Side-chain replacements in a minibinder against Myxococcota RNA polymerase

The target is RNA polymerase from Myxococcota, possibly a single domain of it.

Target sequence: MGISEDARSIEHELAALHPASFGWALACSGRDADVAEEVLQDVYFKVLDGRARFDRRSSLKTWLFGVIRMTAREHRRWSVLRVLRGGRADAEPSETIADGGRAPDSEAAARQRAEHIARALSRLAERQREVLHLVFYEDLSIAEAAEVMGVALGTARQHYERGKHALAALILEQGANG

Starting binder: MTDKELIISRMAALEAVKNGEDVTIEELEEMVRQTKEAAKTAAISERMLMNLQILRLEGAIRKAKRAQQ

Structure prediction before any mutation:
Amino acid sequence: MGISEDARSIEHELAALHPASFGWALACSGRDADVAEEVLQDVYFKVLDGRARFDRRSSLKTWLFGVIRMTAREHRRWSVLRVLRGGRADAEPSETIADGGRAPDSEAAARQRAEHIARALSRLAERQREVLHLVFYEDLSIAEAAEVMGVALGTARQHYERGKHALAALILEQGANG
Amino acid sequence: MTDKELIISRMAALEAVKNGEDVTIEELEEMVRQTKEAAKTAAISERMLMNLQILRLEGAIRKAKRAQQ
């Protein structure tokens, strides 16, 4: 009986996490919505099927984001392998245009600020972009971000500090161009 | 067919589309209809996954319709 209540509680929390999980899948997938959707389908099925088991050593969110990142990296590896074997795995890469239907309509200044930051984030090294997303957008501690990313805490701190400086420099560059 | 079996079926269909196998627009549209119906009574986690599959199937339909024109 306790297993049924636990499973239902986890199901509700997974559903509540879905918007954040989609945002993270986008970040892990080069902001290609088709890839992010495929990654999330595979993640949710792994959880449903019992192949990814939450062990309660971290929050569900931290654990799930780790599964998302790992699955997205598997998808990238598989895509590269198809190109190497077949020579034309991407008949035209999906555009990286994110579906804007998730963004709220409240307006001009917040949206423009988000677009500036997203543009600057896309220019960062992958691990820098990841740790900044996890800390700033998802309110994870640097230790939790390290768990998601599968790196030592000191490594995550280094990515975080270098990422912050690189982001600030890119934002100043945009402001100088005006 | 159980909700889990339906989910697996849609994963297979979406993989077939990705691989360029013939799945007709009519088949995809019927899958959307059936998946929407199943989602009405599915448990939360299955419904969440079914809703994601509906989005992906609808995207595949749009791509297929553009390719016909």
């Amino acid at each position: 009986m306790g297993i049924s209540e636990d499973a239902r509680s986890i199901e509700h929390e997974l559903a509540a996490l879905h918007p954040a999980s989609f945002g993270w899948a986008l970040a892990c997938s080069g902001r290609d919505a088709d890839v992010a959707e495929e990654v999330l389908q595979d993640v949710y099925f792994k959880v449903l099927d019992g192949r990814a088991r939450f062990d309660r050593r971290s929050s569900l969110k931290t654990w799930l984001f780790g599964v998302i990142r790992m699955t997205a990296r598997e998808h990238r590896r598989w895509s590269v392998l198809r190109v190497l074997r077949g020579g034309r795995a991407d008949a035209e890469p999906s555009e990286t245009i994110a579906d804007g239907g998730r963004a709220p309509d409240s307006e001009a200044a917040a949206r423009q600020r988000a677009e500036h930051i997203a543009r600057a984030l896309s220019r960062l090294a992958e691990r820098q972009r990841e740790v900044l997303h996890l800390v700033f957008y998802e309110d994870l501690s640097i230790a939790e971000a390290a768990e998601v990313m599968g790196v030592a805490l000191g490594t995550a701190r280094q990515h975080y500090e270098r990422g912050k400086h690189a982001l600030a420099a890119l934002i100043l560059e945009q402001g100088a161009n005006g | 067919m159980t909700d889990k079996e339906l989910i697996i079926s849609r994963m297979a269909a979406l993989e077939a589309v990705k691989n360029g196998e013939d799945v007709t627009i009519e088949e995809l549209e019927e899958m959307v209809r059936q998946t929407k119906e199943a989602a009405k009574t599915a448990a939360i986690s299955e419904r969440m996954l079914m809703n994601l599959q509906i989005l992906r199937l609808e995207g595949a339909i749009r791509k297929a319709k553009r390719a016909q024109q």

All structures and outcomes here are computed, not measured, so every verdict on binding is a prediction from a modelled interface.

1. Q: What does Ile7Tyr/Ala43Arg do to the starting binder? A: The modelled interface deteriorates sharply, and the starting design stays. Ile7, in binder helix 1, rests against target Phe45, while loop residue Ala43 has no stable partner. The variant cannot be placed reliably on the target. Tyrosine may crowd Phe45, but either replacement could be responsible.

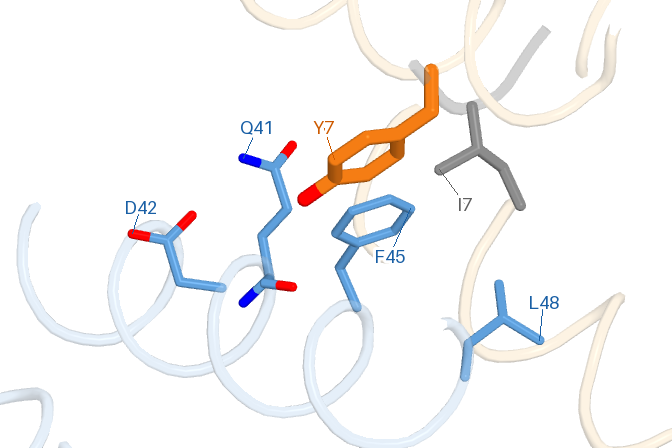
Ile7Tyr is overlaid on the earlier pose near target Phe45 and Leu48, with the old side chain gray, the new one orange and target residues blue. Each close-up shows one of several predicted models, with close polar atoms joined by dashes; a bond that most other predictions lack is treated as absent in the text.

2. Q: How does Ala43Lys/Arg56Lys compare with the start? A: It is a much poorer predicted binder and is dropped. Arg56, in binder helix 3, lies against target Glu37 and Glu38 and hydrogen-bonds to Gln41. Lysine keeps the charge but lacks arginine's broad hydrogen-bonding group. That may matter, although no dependable complex emerges and the loop replacement is not tested separately.

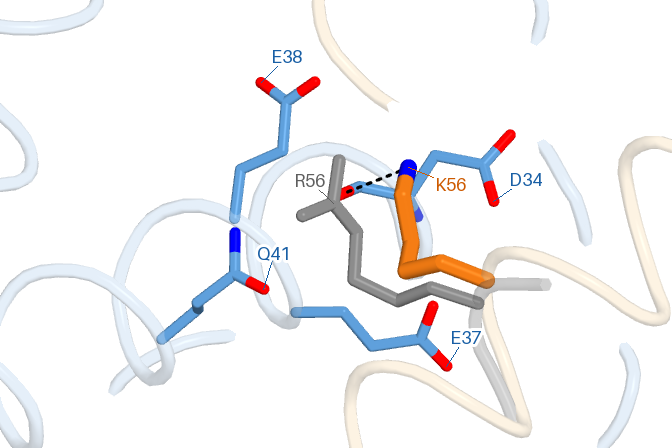
Arg56Lys is shown with target Asp34, Glu37, Glu38 and Gln41.

3. Q: What follows from Ile44His/Ser45Tyr, at the beginning of helix 3? A: The modelled interface improves, making this the best design so far. Ser45 only grazes target Glu11 and Leu48, whereas tyrosine packs against Glu11, Leu14, Tyr44, Val47 and Leu48 and hydrogen-bonds to the Tyr44 backbone. Binder residue 44 shifts from target His12 to Ala15. Covering this largely hydrophobic patch plausibly helps, though the step isolates neither replacement.

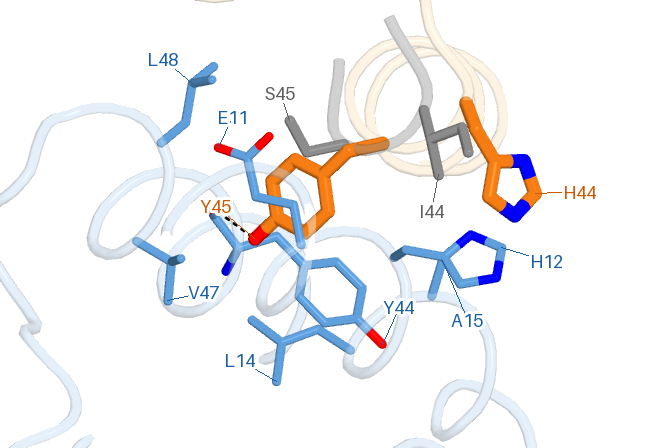
Ile44His/Ser45Tyr appears among target Glu11, His12, Leu14, Ala15, Tyr44, Val47 and Leu48.

4. Q: Is Leu52Met, in helix 3, expected to help or hurt? A: It is expected to hurt greatly, so leucine stays. Methionine retains leucine's contacts with target Glu37, Leu40 and Tyr44 and adds His18 and Gln41. Meanwhile, binder Lys4 and Ile7 move their packing from target Phe45 to Leu48. The longer side chain may disturb how the whole binder sits, so extra local contact need not mean a better fit.

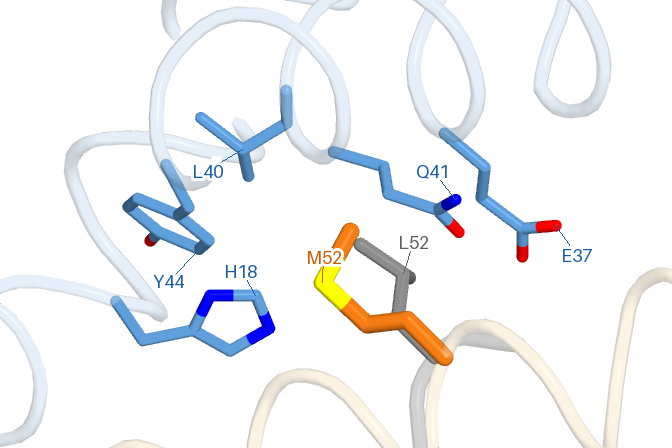
Leu52Met is drawn with target His18, Glu37, Leu40, Gln41 and Tyr44.

5. Q: What is the effect of Tyr45Leu? A: Predicted affinity is higher, and the replacement is carried forward. Leucine gives up tyrosine's contact with target Leu14 and its hydrogen bond to Tyr44, but still packs against Tyr44, Val47 and Leu48, and its backbone hydrogen-bonds to Glu11. Binder Met48 now reaches target Leu14. A compact hydrophobic side chain seems to cover the patch better than serine while leaving its neighbours more room than tyrosine does.

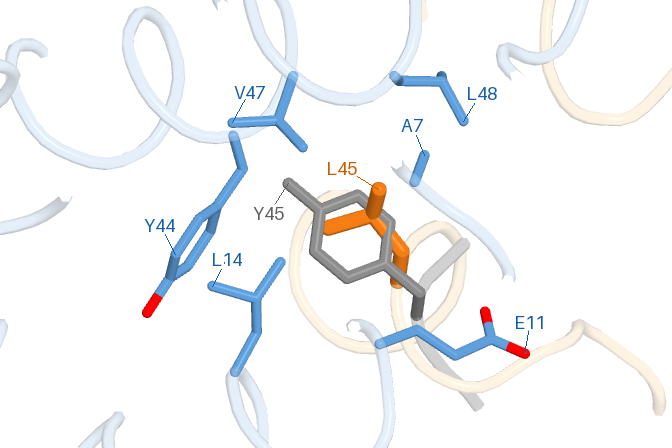
Tyr45Leu is shown beside target Glu11, Leu14, Tyr44, Val47 and Leu48.

6. Q: How does Leu52Val/Arg56Asp fare? A: It is far inferior by the score and is set aside. No trustworthy pose is found, so any explanation rests on the earlier contacts. Valine may be too short to reach leucine's partners, target Glu37, Leu40, Gln41 and Tyr44. Aspartate would also put a negative charge beside target Glu37 and Glu38, where arginine offers a positive one.

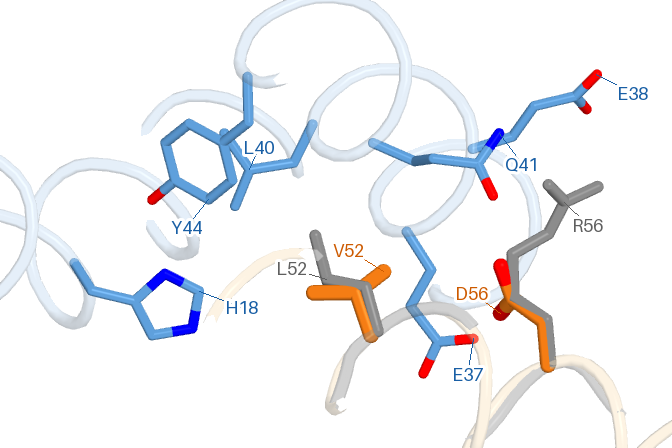
Leu52Val/Arg56Asp is laid onto the earlier pose near target Glu37, Glu38, Leu40, Gln41 and Tyr44.

7. Q: What happens with Glu46Asn/Leu52Phe? A: Predicted affinity is much lower, and neither is kept. Glu46, in binder helix 3, forms a salt bridge with target Arg8 and leans on Leu48, while asparagine merely brushes Leu48. Phenylalanine loses leucine's contact with target Tyr44. Salt bridges from binder Glu15 and Lys63 to target Arg82 and Asp34, respectively, also disappear, suggesting a disturbance across the interface.

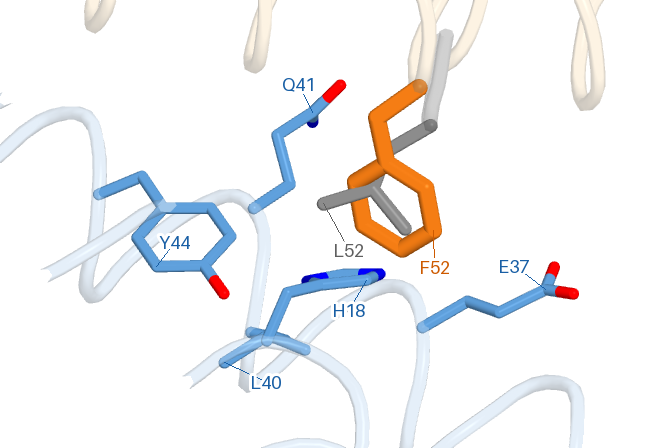
Leu52Phe is seen with target His18, Glu37, Leu40, Gln41 and Tyr44.

8. Q: Where does Glu15Arg/Asn19Trp/Ala43Asp rank? A: It is a far poorer predicted binder than the best design so far, which stands. In binder helix 1, Glu15 forms a salt bridge with target Arg82 despite lying near Glu38, and Asn19 hydrogen-bonds to the same arginine. Binder Ala43 skims target Arg8 and Glu11. The new arginine might repel Arg82 and tryptophan might forfeit the hydrogen bond, but the variant's placement is too uncertain to tell.

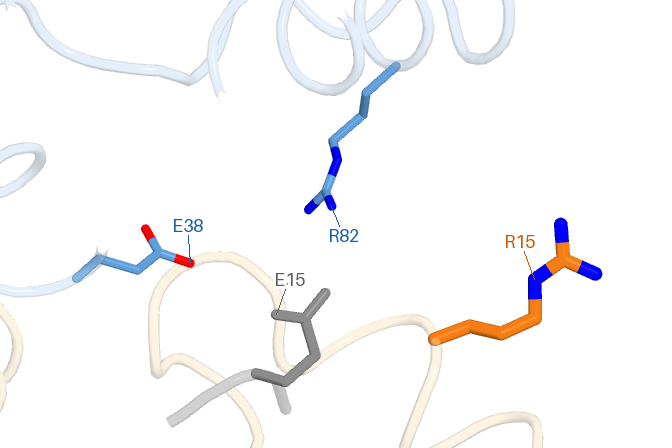
Glu15Arg is superimposed on the earlier pose with target Glu38 and Arg82.

9. Q: What does Glu15Tyr/Lys18Arg do in helix 1? A: The modelled interface deteriorates, so both are left behind. Arginine reproduces lysine's salt bridge to target Glu38 and its proximity to positively charged Arg82. Tyrosine finds no lasting contact. Losing glutamate's bridge to target Arg82 may outweigh the relief of its repulsion from Glu38, though the two replacements' effects cannot be separated.

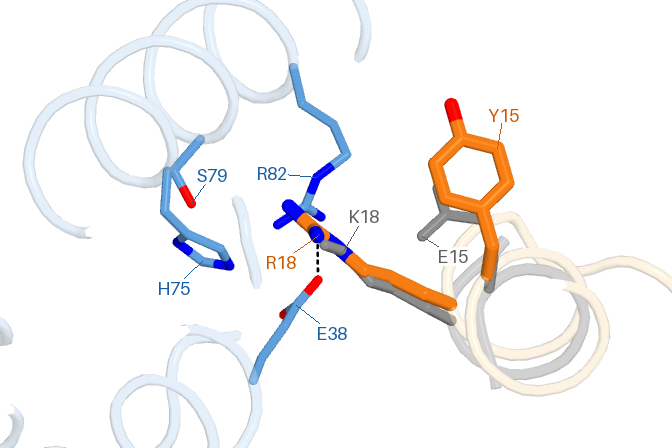
Glu15Tyr/Lys18Arg appears with target Glu38, His75, Ser79 and Arg82.

10. Q: How does Lys4Glu/Lys18Thr/Glu46Asp affect predicted affinity? A: It is far lower, and the variant is discarded. Binder Lys4 (in helix 1), Lys18 and Glu46 form salt bridges with target Asp49, Glu38 and Arg8, respectively. The replacements reverse the first charge, remove the second and shorten the reach of the third. Together they may spoil the charge pairing, but no reliable pose confirms this.

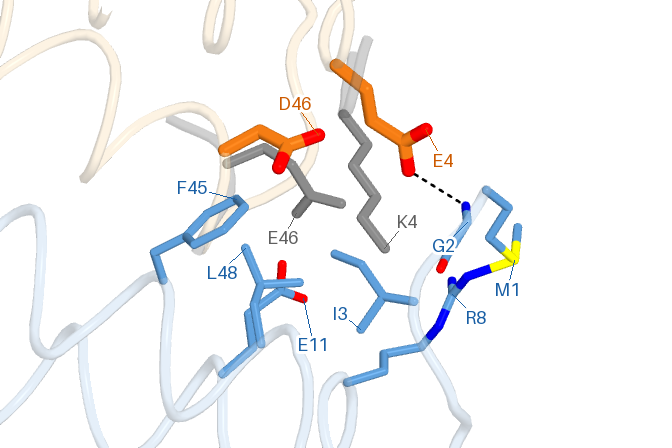
Lys4Glu/Glu46Asp is drawn near target Ile3, Arg8, Glu11, Phe45 and Leu48.

11. Q: What is expected of Glu46Leu alone? A: It is expected to hurt, and glutamate remains. Leucine preserves the packing against target Leu48 and removes a repulsion from Glu11, but cannot form the salt bridge with Arg8. That bridge appears to be worth more than the nearby like charge costs.

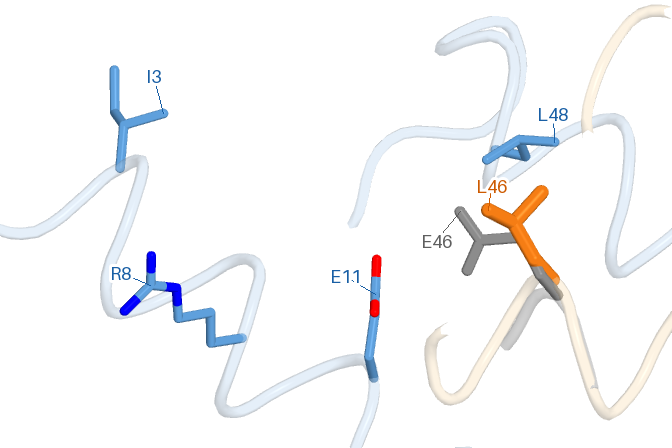
Glu46Leu is shown with target Ile3, Arg8, Glu11 and Leu48.

12. Q: What comes of Glu15Asp/Leu52Phe? A: The modelled interface deteriorates severely, and the pair is rejected. Aspartate stays near the negative charge of target Glu38 without bridging to Arg82. Phenylalanine again misses target Tyr44, while binder Leu45 loses that same tyrosine and binder Leu49 loses target Leu48. Alongside step 7, this suggests that the ring fits poorly, though it is never tried alone.

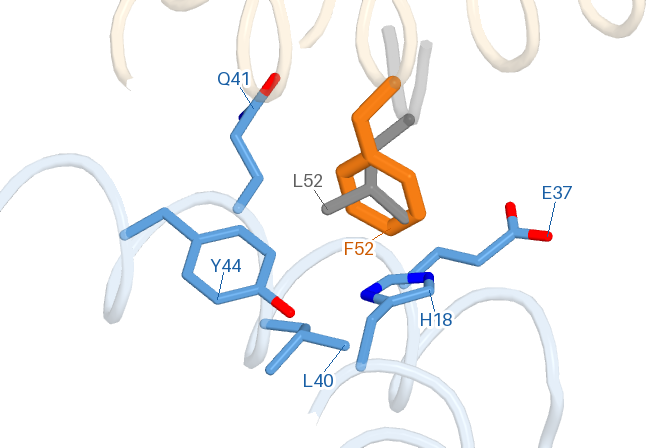
Leu52Phe is pictured among target His18, Glu37, Leu40, Gln41 and Tyr44.

13. Q: How does Lys4His/Lys18Trp/His44Tyr compare with the best design so far? A: By the score it is greatly inferior, so nothing is carried forward. It removes the lysines that pair with target Asp49 and Glu38, along with the histidine that touches target Glu11 and hydrogen-bonds to His12. Lost charges and added bulk are both plausible causes, but without a credible pose neither can be singled out.

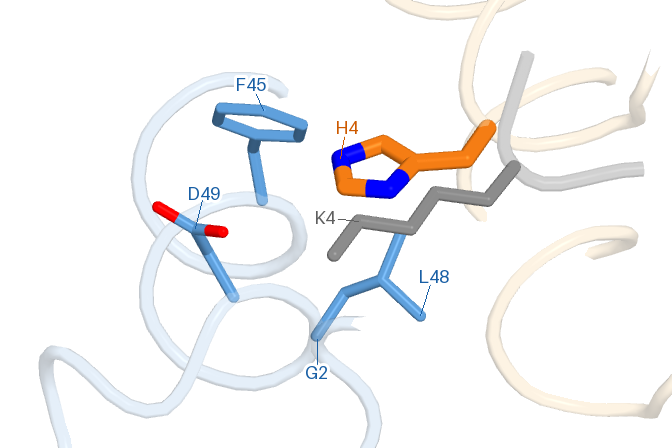
Lys4His is shown near target Gly2, Phe45, Leu48 and Asp49.

14. Q: What is the result of Leu55Gln, in helix 3? A: Predicted affinity is essentially unchanged, and leucine is retained. Leucine makes only glancing contact with target Glu37, whereas glutamine hydrogen-bonds to it. Such a bond may bring little net gain because both partners give up bonds to water to form it.

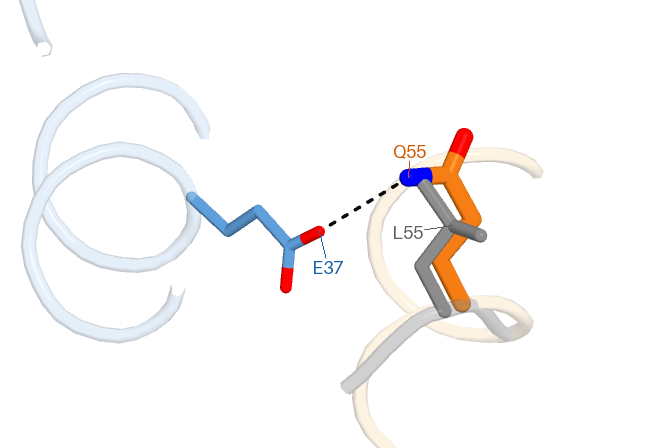
Leu55Gln is drawn beside target Glu37.

15. Q: How does Ala13Val/His44Ile/Leu49Ile turn out? A: It is a better predicted binder and becomes the best design so far. Position 13, in helix 1, has no persistent target contact before or after. Ile44 packs against target Glu11 and His12 without histidine's hydrogen bond. Ile49, in helix 3, keeps target Tyr44, Phe45 and Leu48 but releases Gln41, and binder Leu55 settles against target Glu37. These contacts do not clearly explain the gain, and no single replacement can take the credit.

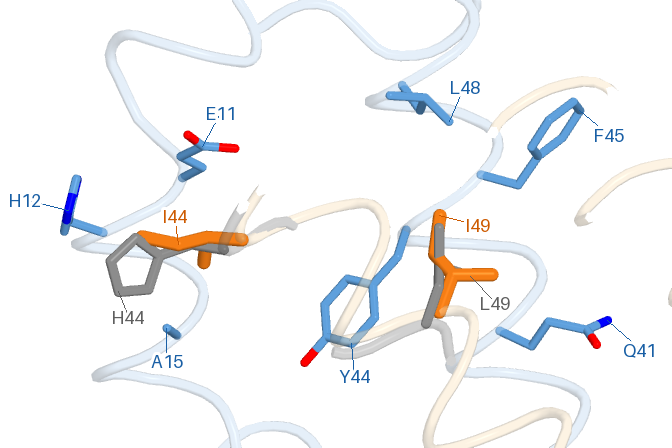
His44Ile/Leu49Ile appears with target Glu11, His12, Gln41, Tyr44, Phe45 and Leu48.

16. Q: What does Lys4Asn/Ile44Ala do? A: The modelled interface is about as good as before, and the pair is not adopted. Asparagine touches target Ile3 in place of lysine's packing against Phe45 and salt bridge to Asp49. Alanine keeps target Glu11 but loses His12. Those lost contacts seem dispensable here, unless the two replacements offset each other.

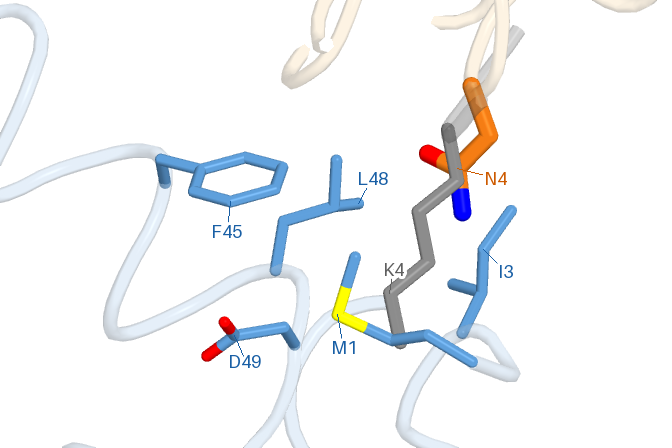
Lys4Asn is shown with target Met1, Ile3, Phe45, Leu48 and Asp49.

The best design overall comes from step 15. It differs from the start by Ala13Val/Ser45Leu/Leu49Ile, with position 44 back at isoleucine, and is a far better predicted binder with a confidently modelled interface.

Final binder: MTDKELIISRMAVLEAVKNGEDVTIEELEEMVRQTKEAAKTAAILERMIMNLQILRLEGAIRKAKRAQQ

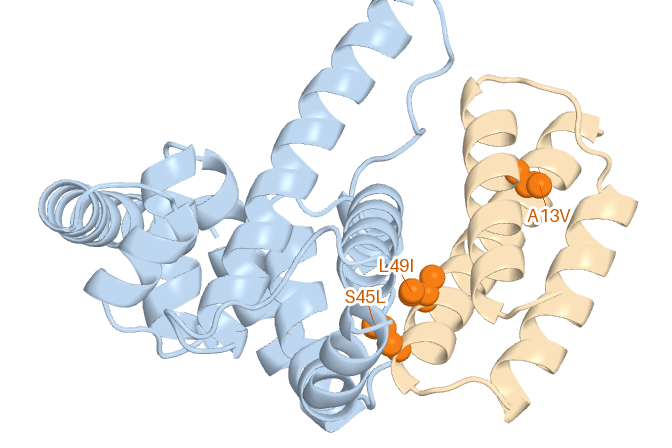
The whole final complex shows the target in pale blue and the binder in pale orange, with side chains that differ from the start as orange spheres.

The predictions favor a binder whose helix 3 lays medium-sized hydrophobic side chains around target Tyr44, here Leu45, Met48, Ile49 and Leu52. Leucine is preferred to tyrosine at position 45 and strongly preferred to methionine at 52, where variants carrying valine or phenylalanine also fare badly. From helix 1, binder Ile7, Ile8 and Met11 cover target Phe45.

Around this core, the favored design pairs binder Glu46 with target Arg8, binder Lys18 and Arg56 with target Glu38, and binder Lys63 with target Asp34, while binder Gln53 and Arg56 hydrogen-bond to target Gln41. Of these, only Glu46 is tested alone. Binder positions 4, 44 and 55 tolerate some replacements. The predictions argue against reshaping Leu52, stripping the charge from Glu46, disrupting several salt bridges at once, or assuming that an added contact will help.